# An antibody interface with a sigma factor-like helix-turn-helix protein

Target sequence: EPSISTAPDRVAAVLGALPDNYRRILELRFLQTKSIKESAAELGVSVANAKVLQHRALRLAAQINEKGEP

Starting antibody Fv: VH: QVQLQESGPGLVKPSETLSLTCTVSGGSVSDYFGSWIRQPPGKGLEWIGYILSGVYSNYNPSLKSRVTISVDTAKNQFSLNLNSVTAADTAVYYCARSKNEFLEFFAPTRAMAVWGQGTPVTVSS VL: DIVMTQSPLSLPVTPGEPASMSCRSSQSLLTDEGENLLDWYLQKPGQSPQLLIYLASNRASGVSDRFSGSGSGTNFTLKISRVEAEDVGVYYCMQSLRGLVTFGPGTKVDIK

The predicted pose of the binder on its target:
């Protein structure tokens, strides 16, 4: 049976297509698993703004992932 | 169904590099966390590290200076290199793959649903 | 660093009866999204670990409904409603907060 290893790295492609601030909030929150408060501090924004940024980043990442599916 | 299989030498000399490979079949190495875990004889489980291909890796702080995990997507494999081994590195080494693709949930979980059978490694002269 | 402890370290059980064990963490494992980053594994004698419970309370695919997980924050419990001989082995909890992974020391379950 053919190997599935020929599939592209979708996570890398999706994250790479995001604006820098969108990618950074997702990395902090979901790869490094930092709290929203810790992430806001690292980004130099308020917690409220970090929540909005995260929401927008998740929506855009989902859109990119859907368009990039074979 | 997804299966993982460790391969590599069972005997390594002190000060040398331990190199192991995990081959994934029936599923993908891409977009999942691939992990390495070890278990010294008669002892508990110790996490070594994990990798999300092309994106992120992290390692046990006690091993970080000696460990590299890498992915070969063309072969559907991920590998462990552990430098400068001593007798304390004698253990059964397991590879494992995460339950979920990272993107499906942006979930922070690292739960390891699929495990290899384990490969014993002895560090001895 | 997050320290994980489990009690008891040795748990003799009688087939047909319930069993319970606990796992504690030195820091809360609860995320802002309300999920506890705590998983349970069983390692049967001579076998690789297998996932039993993920995110504190969800049974993994193929795991008997005799197993249940509960708890939040720093204190977690795994229960077996009716012990069977095949449940013998070492039960490990695992945390994965802040991108790091730590296993507990294990609870060894044996038939009396």
């Amino acid at each position: 049976e053919p190997s599935i290893s020929t599939a592209p790295d979708r996570v890398a492609a999706v994250l790479g297509a995001l604006p820098d601030n969108y990618r950074r909030i997702l990395e902090l929150r979901f790869l490094q698993t930092k709290s929203i408060k810790e992430s806001a501090a690292e980004l130099g924004v308020s917690v409220a703004n970090a929540k909005v940024l995260q929401h927008r980043a998740l929506r855009l990442a989902a859109q990119i992932n859907e368009k990039g599916e074979p | 169904q997804v299966q993982l299989q460790e391969s590599g030498p069972g005997l390594v000399k002190p000060s040398e590099t331990l190199s192991l490979t995990c081959t994934v079949s029936g599923g993908s190495v891409s977009d999942y966390f691939g992990s390495w875990i070890r278990q010294p004889p008669g002892k508990g489980l110790e996490w070594i590290g994990y990798i999300l291909s092309g994106v992120y890796s992290n390692y046990n702080p006690s091993l970080k200076s000696r460990v590299t995990i890498s992915v070969d997507t063309a072969k559907n494999q991920f590998s462990l290199n552990l430098n400068s081994v001593t007798a304390a590195d004698t253990a059964v080494y397991y590879c494992a793959r995460s339950k979920n693709e990272f993107l499906e949930f942006f979930a922070p979980t690292r739960a390891m649903a699929v495990w290899g059978q384990g490969t014993p490694v002895t560090v001895s002269s | 660093d997050i320290v994980m402890t489990q009690s008891p370290l040795s748990l003799p059980v009688t087939p047909g009866e319930p069993a319970s064990m606990s796992c504690r963490s030195s820091q809360s494992l609860l995320t802002d999204e309300g999920e506890n980053l705590l998983d349970w594994y069983l390692q049967k004698p001579g076998q690789s670990p297998q996932l039993l419970i993920y995110l504190a309370s969800n049974r993994a695919s193929g795991v008997s409904d005799r197993f249940s997980g509960s708890g939040s924050g720093t204190n977690f419990t795994l229960k077996i409603s009716r012990v069977e001989a095949e449940d013998v082995g070492v039960y490990y909890c695992m945390q994965s907060l802040r991108g790091l992974v730590t296993f507990g020391p294990g609870t060894k379950v044996d038939i009396k």

The target is a sigma factor-like helix-turn-helix DNA-binding protein from Actinomycetes. Antibody residues carry the prefix H: (heavy) or L: (light), and target residues carry none. Numbering runs sequentially along each chain rather than following an antibody scheme. Every structure here is a prediction, and every binding outcome is inferred from such models without measurement.

The site centres on a hydrophobic helical surface that includes Val11, Val14, Leu26, Phe30, Leu31 and Leu58. In the starting model, H:Phe102, H:Leu103 and H:Phe106 of CDR-H3 cover it, while H:Arg110 hydrogen bonds to the backbone of Phe30 and Leu31. CDR-H1 and CDR-H2 meet one polar edge at Asp9, and the light chain meets another around Arg29, Thr33 and Glu38. Each mutant is built from the best design so far, called the reference, and compared with it.

## The edges of the hydrophobic surface

Changing L:arginine 98 to asparagine leaves computed binding about the same, and the starting design remains the reference. Both residues make a backbone hydrogen bond from CDR-L3 to Thr33, but neutral asparagine gives up the salt bridge to Glu38. That charge pair appears dispensable in this background.

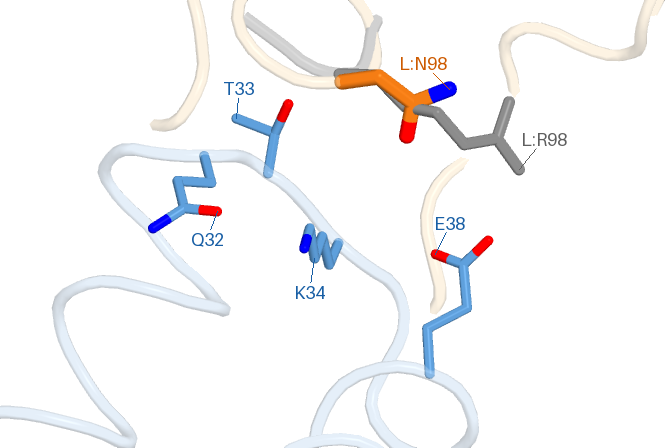
The replacement of L:arginine 98 (gray) by asparagine (orange), with target residues Gln32, Thr33, Lys34 and Glu38 in blue. Only one of the repeated predictions is pictured each time, with dashes for its possible hydrogen bonds; some don't hold up in repeat predictions, and the text doesn't count them.

The replacement of H:alanine 107 by serine is predicted to strengthen binding, and this mutant becomes the reference. Either residue only grazes Phe30. Nearby in CDR-H3, however, H:Leu103 gains contact with Asn65 and H:Pro108 with Phe30. In CDR-H1, H:Asp31 no longer lies near the like charge of Asp9, although it loses a hydrogen bond to the Arg10 backbone. The benefit may come from a change in how the loops sit.

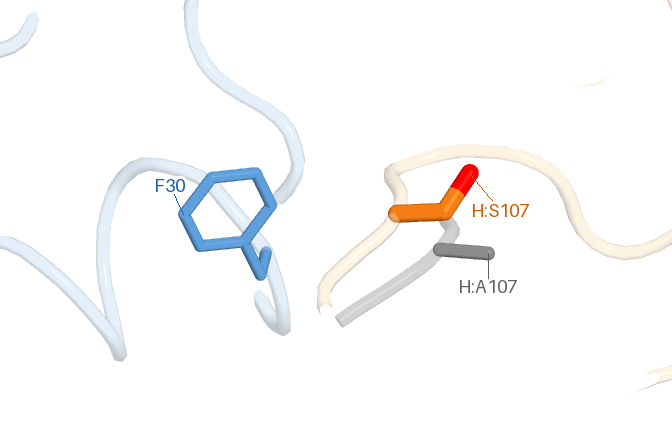
H:alanine 107 to serine, beside target Phe30.

With H:serine 53 changed to threonine and H:serine 107 to methionine, the modelled interface deteriorates, so both serines stay. H:Thr53 in CDR-H2 rests against Asp9 without the hydrogen bond that serine made, and H:Met107 finds no lasting partner. H:Val55 also loses Leu31. The missing hydrogen bond is a plausible cost, but the two replacements cannot be separated.

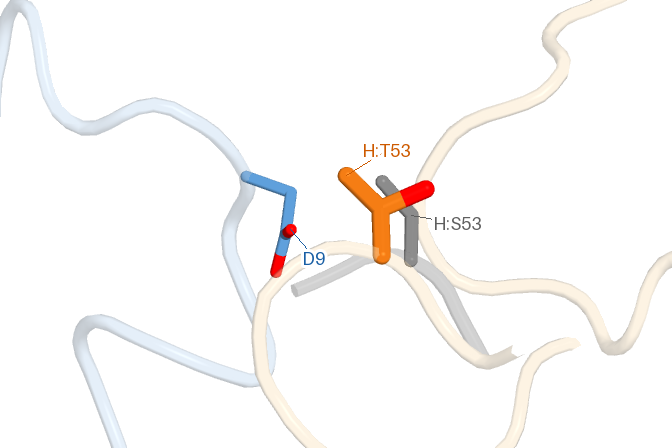
H:serine 53 to threonine, beside target Asp9.

Changing H:serine 28 to arginine makes little difference to predicted binding and is not kept. Neither side chain at this CDR-H1 position engages the target consistently. H:Asp31 gains backbone hydrogen bonds to Arg10 and Val11, apparently without net benefit.

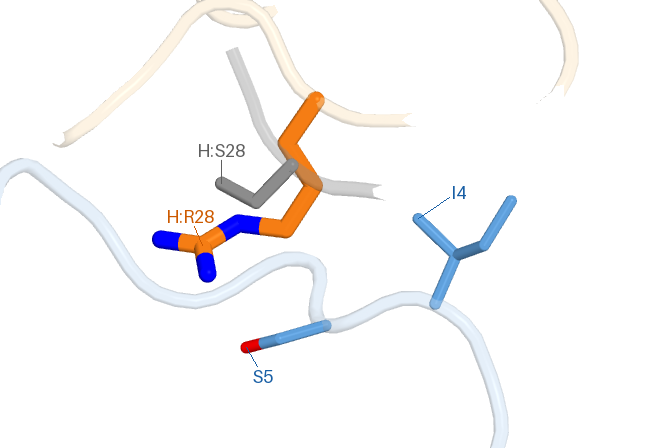
H:serine 28 to arginine, with target Ile4 and Ser5.

The mutant combining H:glycine 54 to asparagine with H:threonine 109 to histidine is favored by the calculation and becomes the reference. H:Gly54 brushed Asp9 and Ala12, whereas asparagine brushes only Asp9, and neither residue at H:109 holds a target contact. Elsewhere, H:Tyr56 gains a hydrogen bond to the Leu31 backbone and H:Asp31 meets Val11, while H:Val55 leaves Leu31. The effect seems indirect and cannot be assigned to either replacement.

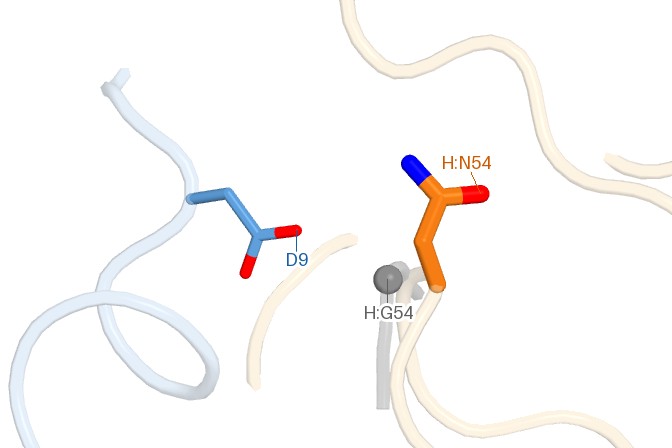
H:glycine 54 to asparagine, near target Asp9.

## The Thr33 loop and the helical face

On this reference, changing L:arginine 98 to asparagine is predicted to weaken binding, and arginine is retained. As before, the backbone hydrogen bond to Thr33 survives and the salt bridge to Glu38 disappears. The value of the charge pair may depend on the rest of the interface, although the contacts do not explain why the outcomes differ.

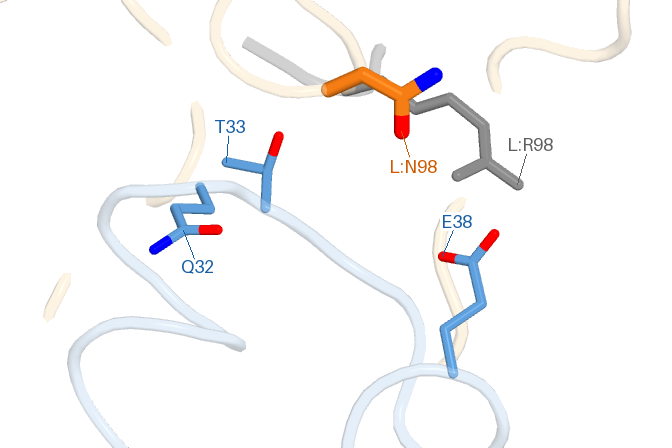
L:arginine 98 to asparagine, with target Gln32, Thr33 and Glu38.

When H:phenylalanine 33 changes to methionine and H:leucine 103 to tyrosine, computed binding goes down sharply, and neither is kept. H:Leu103 lay against Arg10, Val11, Val14 and Asn65, of which tyrosine retains only Asn65. H:Met33 loses the phenylalanine's faint contact with Leu31. A larger ring with a polar tip probably fits poorly against the valines, though either replacement may contribute.

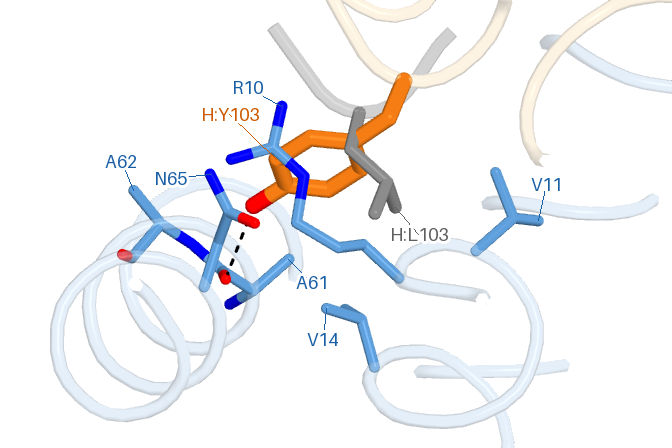
H:leucine 103 to tyrosine, among target Arg10, Val11, Val14, Ala61, Ala62 and Asn65.

Pairing H:proline 108 to threonine with L:arginine 98 to asparagine leaves predicted binding roughly level, and the reference stands. H:Thr108 keeps proline's contact with Phe30 but loses Thr33. L:Asn98 merely skims Gln32 and Thr33, lacking both the earlier hydrogen bond and the salt bridge, and L:Asp32 loses contacts at Ser35 and Ile36. Since L:Asn98 alone is disfavored on this reference, threonine may be compensating, though the contacts do not show how.

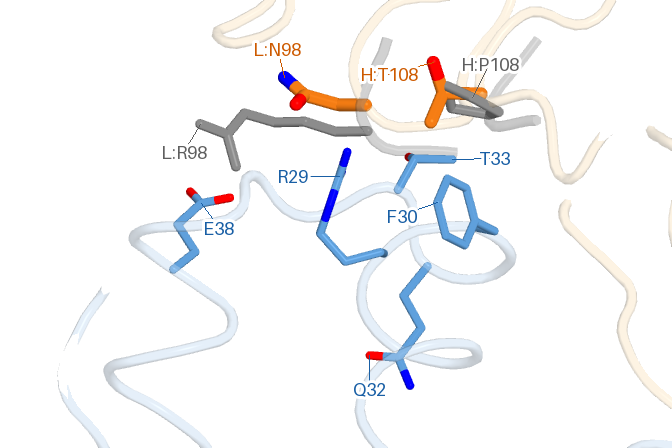
H:proline 108 to threonine and L:arginine 98 to asparagine, with target Arg29, Phe30, Gln32, Thr33 and Glu38.

## Behind the contact surface

Changing H:serine 57 to threonine and L:valine 101 to isoleucine has no clear effect on computed binding, and neither is adopted. These conservative replacements in CDR-H2 and CDR-L3 make no persistent target contact before or after. L:Asp32 stops resting on Ile36, at no evident cost.

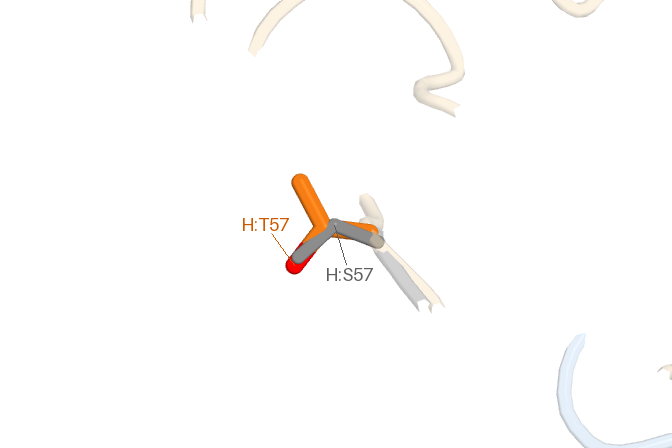
H:serine 57 to threonine, with no target residue near enough to be drawn.

The replacement of H:glycine 34 by leucine is disfavored by the calculation, so glycine stays. Neither residue engages the target, yet H:Leu103 loses Asn65 and H:Pro108 loses Phe30 and Thr33. H:Asp31 gains a salt bridge to Arg10 but also approaches the negative charge of Asp9. Added bulk at this CDR-H1 position may displace the neighbouring loops.

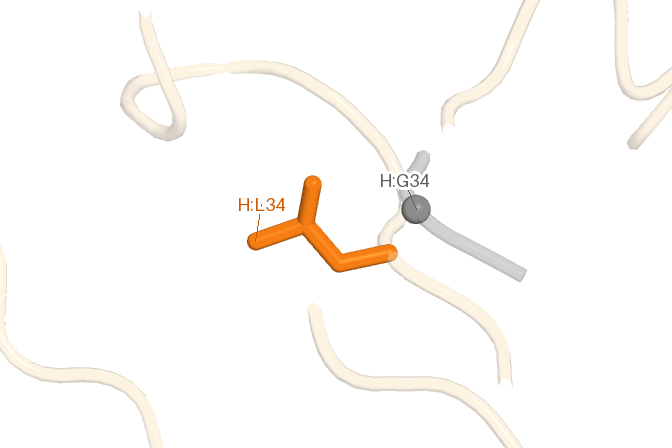
H:glycine 34 to leucine, with no target residue within drawing range.

## The CDR-H3 core and its neighbours

Changing H:leucine 103 to phenylalanine is predicted to weaken binding greatly, and leucine is retained. The ring keeps Val11 and Val14 and reaches Leu15, but gives up Arg10 and Asn65. H:Pro108 also loses Phe30, and H:Asp31 again nears Asp9. This single replacement suggests that hydrophobicity alone is insufficient: the site appears to prefer leucine's branched shape to a flat ring, consistent with the tyrosine mutant.

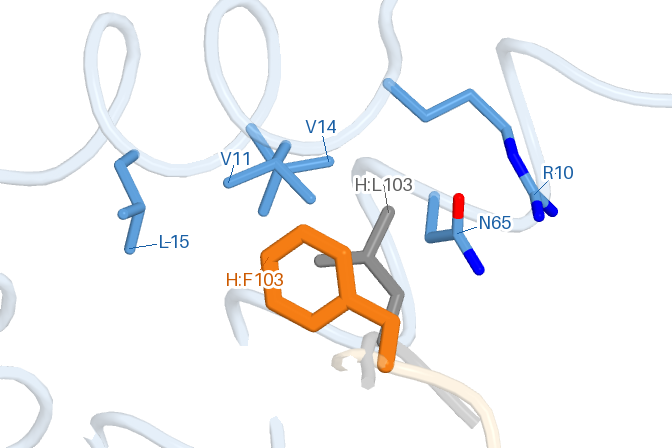
H:leucine 103 to phenylalanine, among target Arg10, Val11, Val14, Leu15 and Asn65.

With H:leucine 52 changed to phenylalanine and L:glycine 99 to serine, the modelled interface deteriorates severely, and the mutant is set aside. In the reference, H:Leu52 rests on Val11 and the L:Gly99 backbone hydrogen bonds to Thr33. The mutant cannot be placed reliably on the target, so its contacts are unknown. Crowding by either larger side chain is only a conjecture.

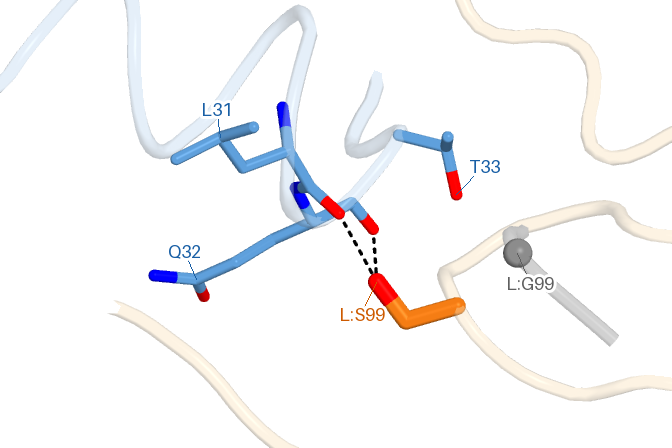
L:glycine 99 to serine, with target Leu31, Gln32 and Thr33.

Changing H:serine 107 to glycine and H:proline 108 to alanine leaves computed binding essentially unchanged, so the reference holds. Glycine grazes Phe30 as serine did, while alanine keeps Thr33 but loses Phe30. A new hydrogen bond from H:Glu104 to Asn65 may offset that loss.

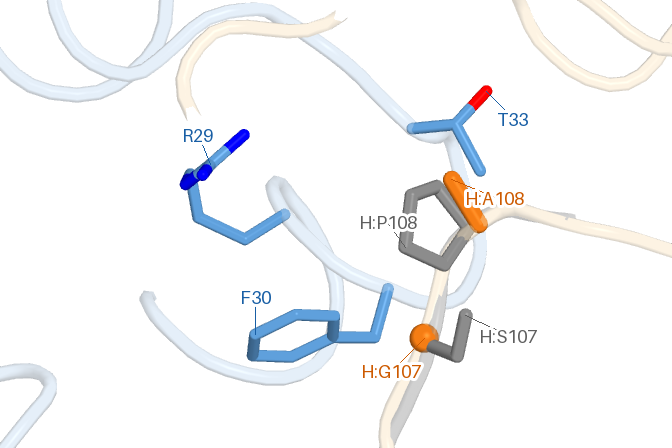
H:serine 107 to glycine and H:proline 108 to alanine, with target Arg29, Phe30 and Thr33.

The combination of H:arginine 110 to phenylalanine and L:arginine 98 to serine is strongly disfavored by the calculation, and both arginines remain. A phenyl ring cannot donate the hydrogen bonds that H:Arg110 made to the Phe30 and Leu31 backbone, and it only brushes Leu31 and Thr33. H:Tyr56 loses its bond to Leu31 as well. L:Ser98 preserves the backbone bond to Thr33 but not the salt bridge to Glu38. These polar losses probably explain the result, although the share of each replacement is unresolved.

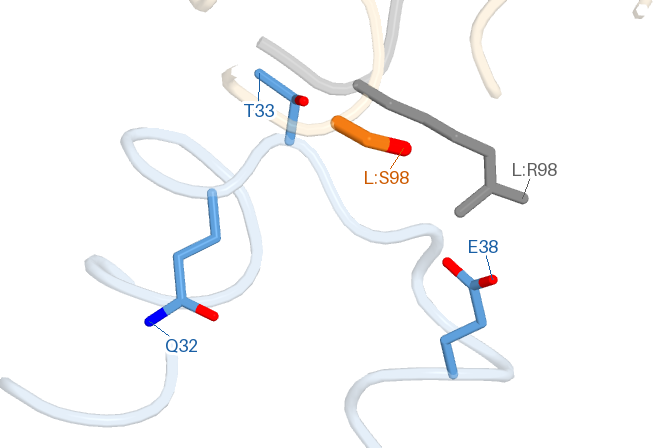
L:arginine 98 to serine, with target Gln32, Thr33 and Glu38.

When H:lysine 99 changes to leucine and H:proline 108 to threonine, computed binding goes up, and both are adopted. Neither residue at H:99 has a steady partner on the target, and threonine contacts Phe30 and Thr33 just as proline did. H:Asp31 and H:Val55 lose Val11, and L:Asp32 loses Ser35, so the contacts do not account for the gain. The earlier H:Thr108 mutant hints that threonine helps, but neither replacement is tested alone.

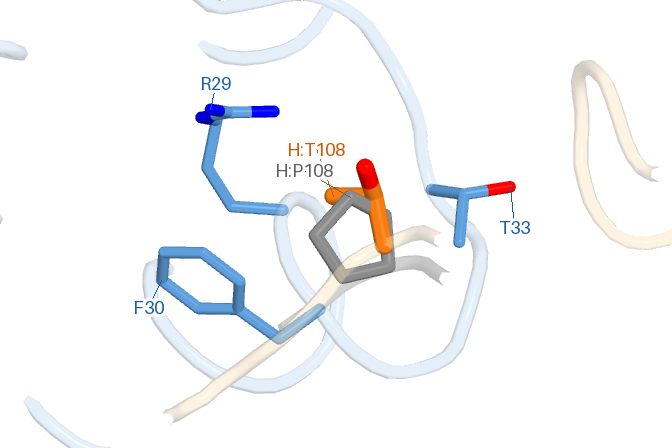
H:proline 108 to threonine, with target Arg29, Phe30 and Thr33.

## The interface as a whole

This mutant is the best design overall, carrying H:Asn54, H:Leu99, H:Ser107, H:Thr108 and H:His109 with an unchanged light chain. Its interface is modelled confidently, and its predicted binding is far stronger than that of the starting design.

Final antibody Fv: VH: QVQLQESGPGLVKPSETLSLTCTVSGGSVSDYFGSWIRQPPGKGLEWIGYILSNVYSNYNPSLKSRVTISVDTAKNQFSLNLNSVTAADTAVYYCARSLNEFLEFFSTHRAMAVWGQGTPVTVSS VL: DIVMTQSPLSLPVTPGEPASMSCRSSQSLLTDEGENLLDWYLQKPGQSPQLLIYLASNRASGVSDRFSGSGSGTNFTLKISRVEAEDVGVYYCMQSLRGLVTFGPGTKVDIK

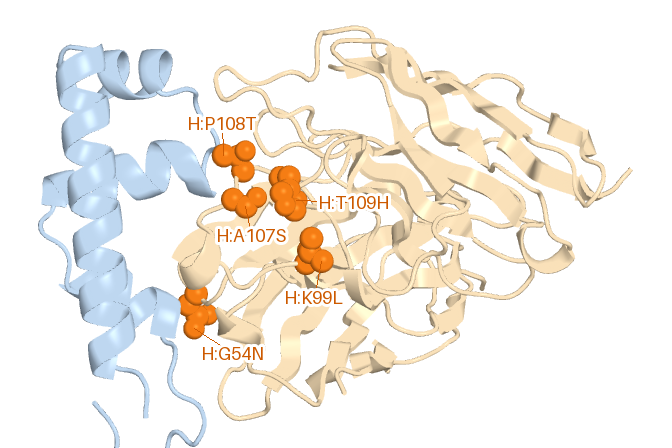
The whole final complex, with the target pale blue, the antibody pale orange and the side chains that differ from the start as orange spheres.

The predictions favor a hydrophobic CDR-H3 matched in shape to the target's helices. Aromatic H:Phe102 covers Val11, Phe30 and Leu31, and H:Phe106 covers Leu26, Phe30, Leu58 and Ala61, although neither is varied here. Branched, aliphatic H:Leu103 spans Arg10, Val11, Val14 and Asn65, while H:Leu52 adds contact with Val11.

Around this core, the favored design places hydrogen bond donors: H:Arg110 and H:Tyr56 toward the backbone around Leu31, H:Ser53 toward Asp9, and the L:Gly99 backbone at Thr33. Acidic H:Asp31 and H:Glu101 pair with Arg10, and L:Glu33 with Arg29. The value of L:Arg98 depends on the background, and its salt bridge is not among the final model's contacts. Compact residues suit H:107 and H:108, and the predicted gains all come from replacements beside or behind the core.

The calculation disfavors aromatic rings at H:103, bulk at H:34, and the paired replacements that remove the hydrogen bonds of H:Ser53 or H:Arg110 or enlarge H:Leu52 and L:Gly99. It favors preserving the core and its polar anchors while adjusting the loop residues that support them.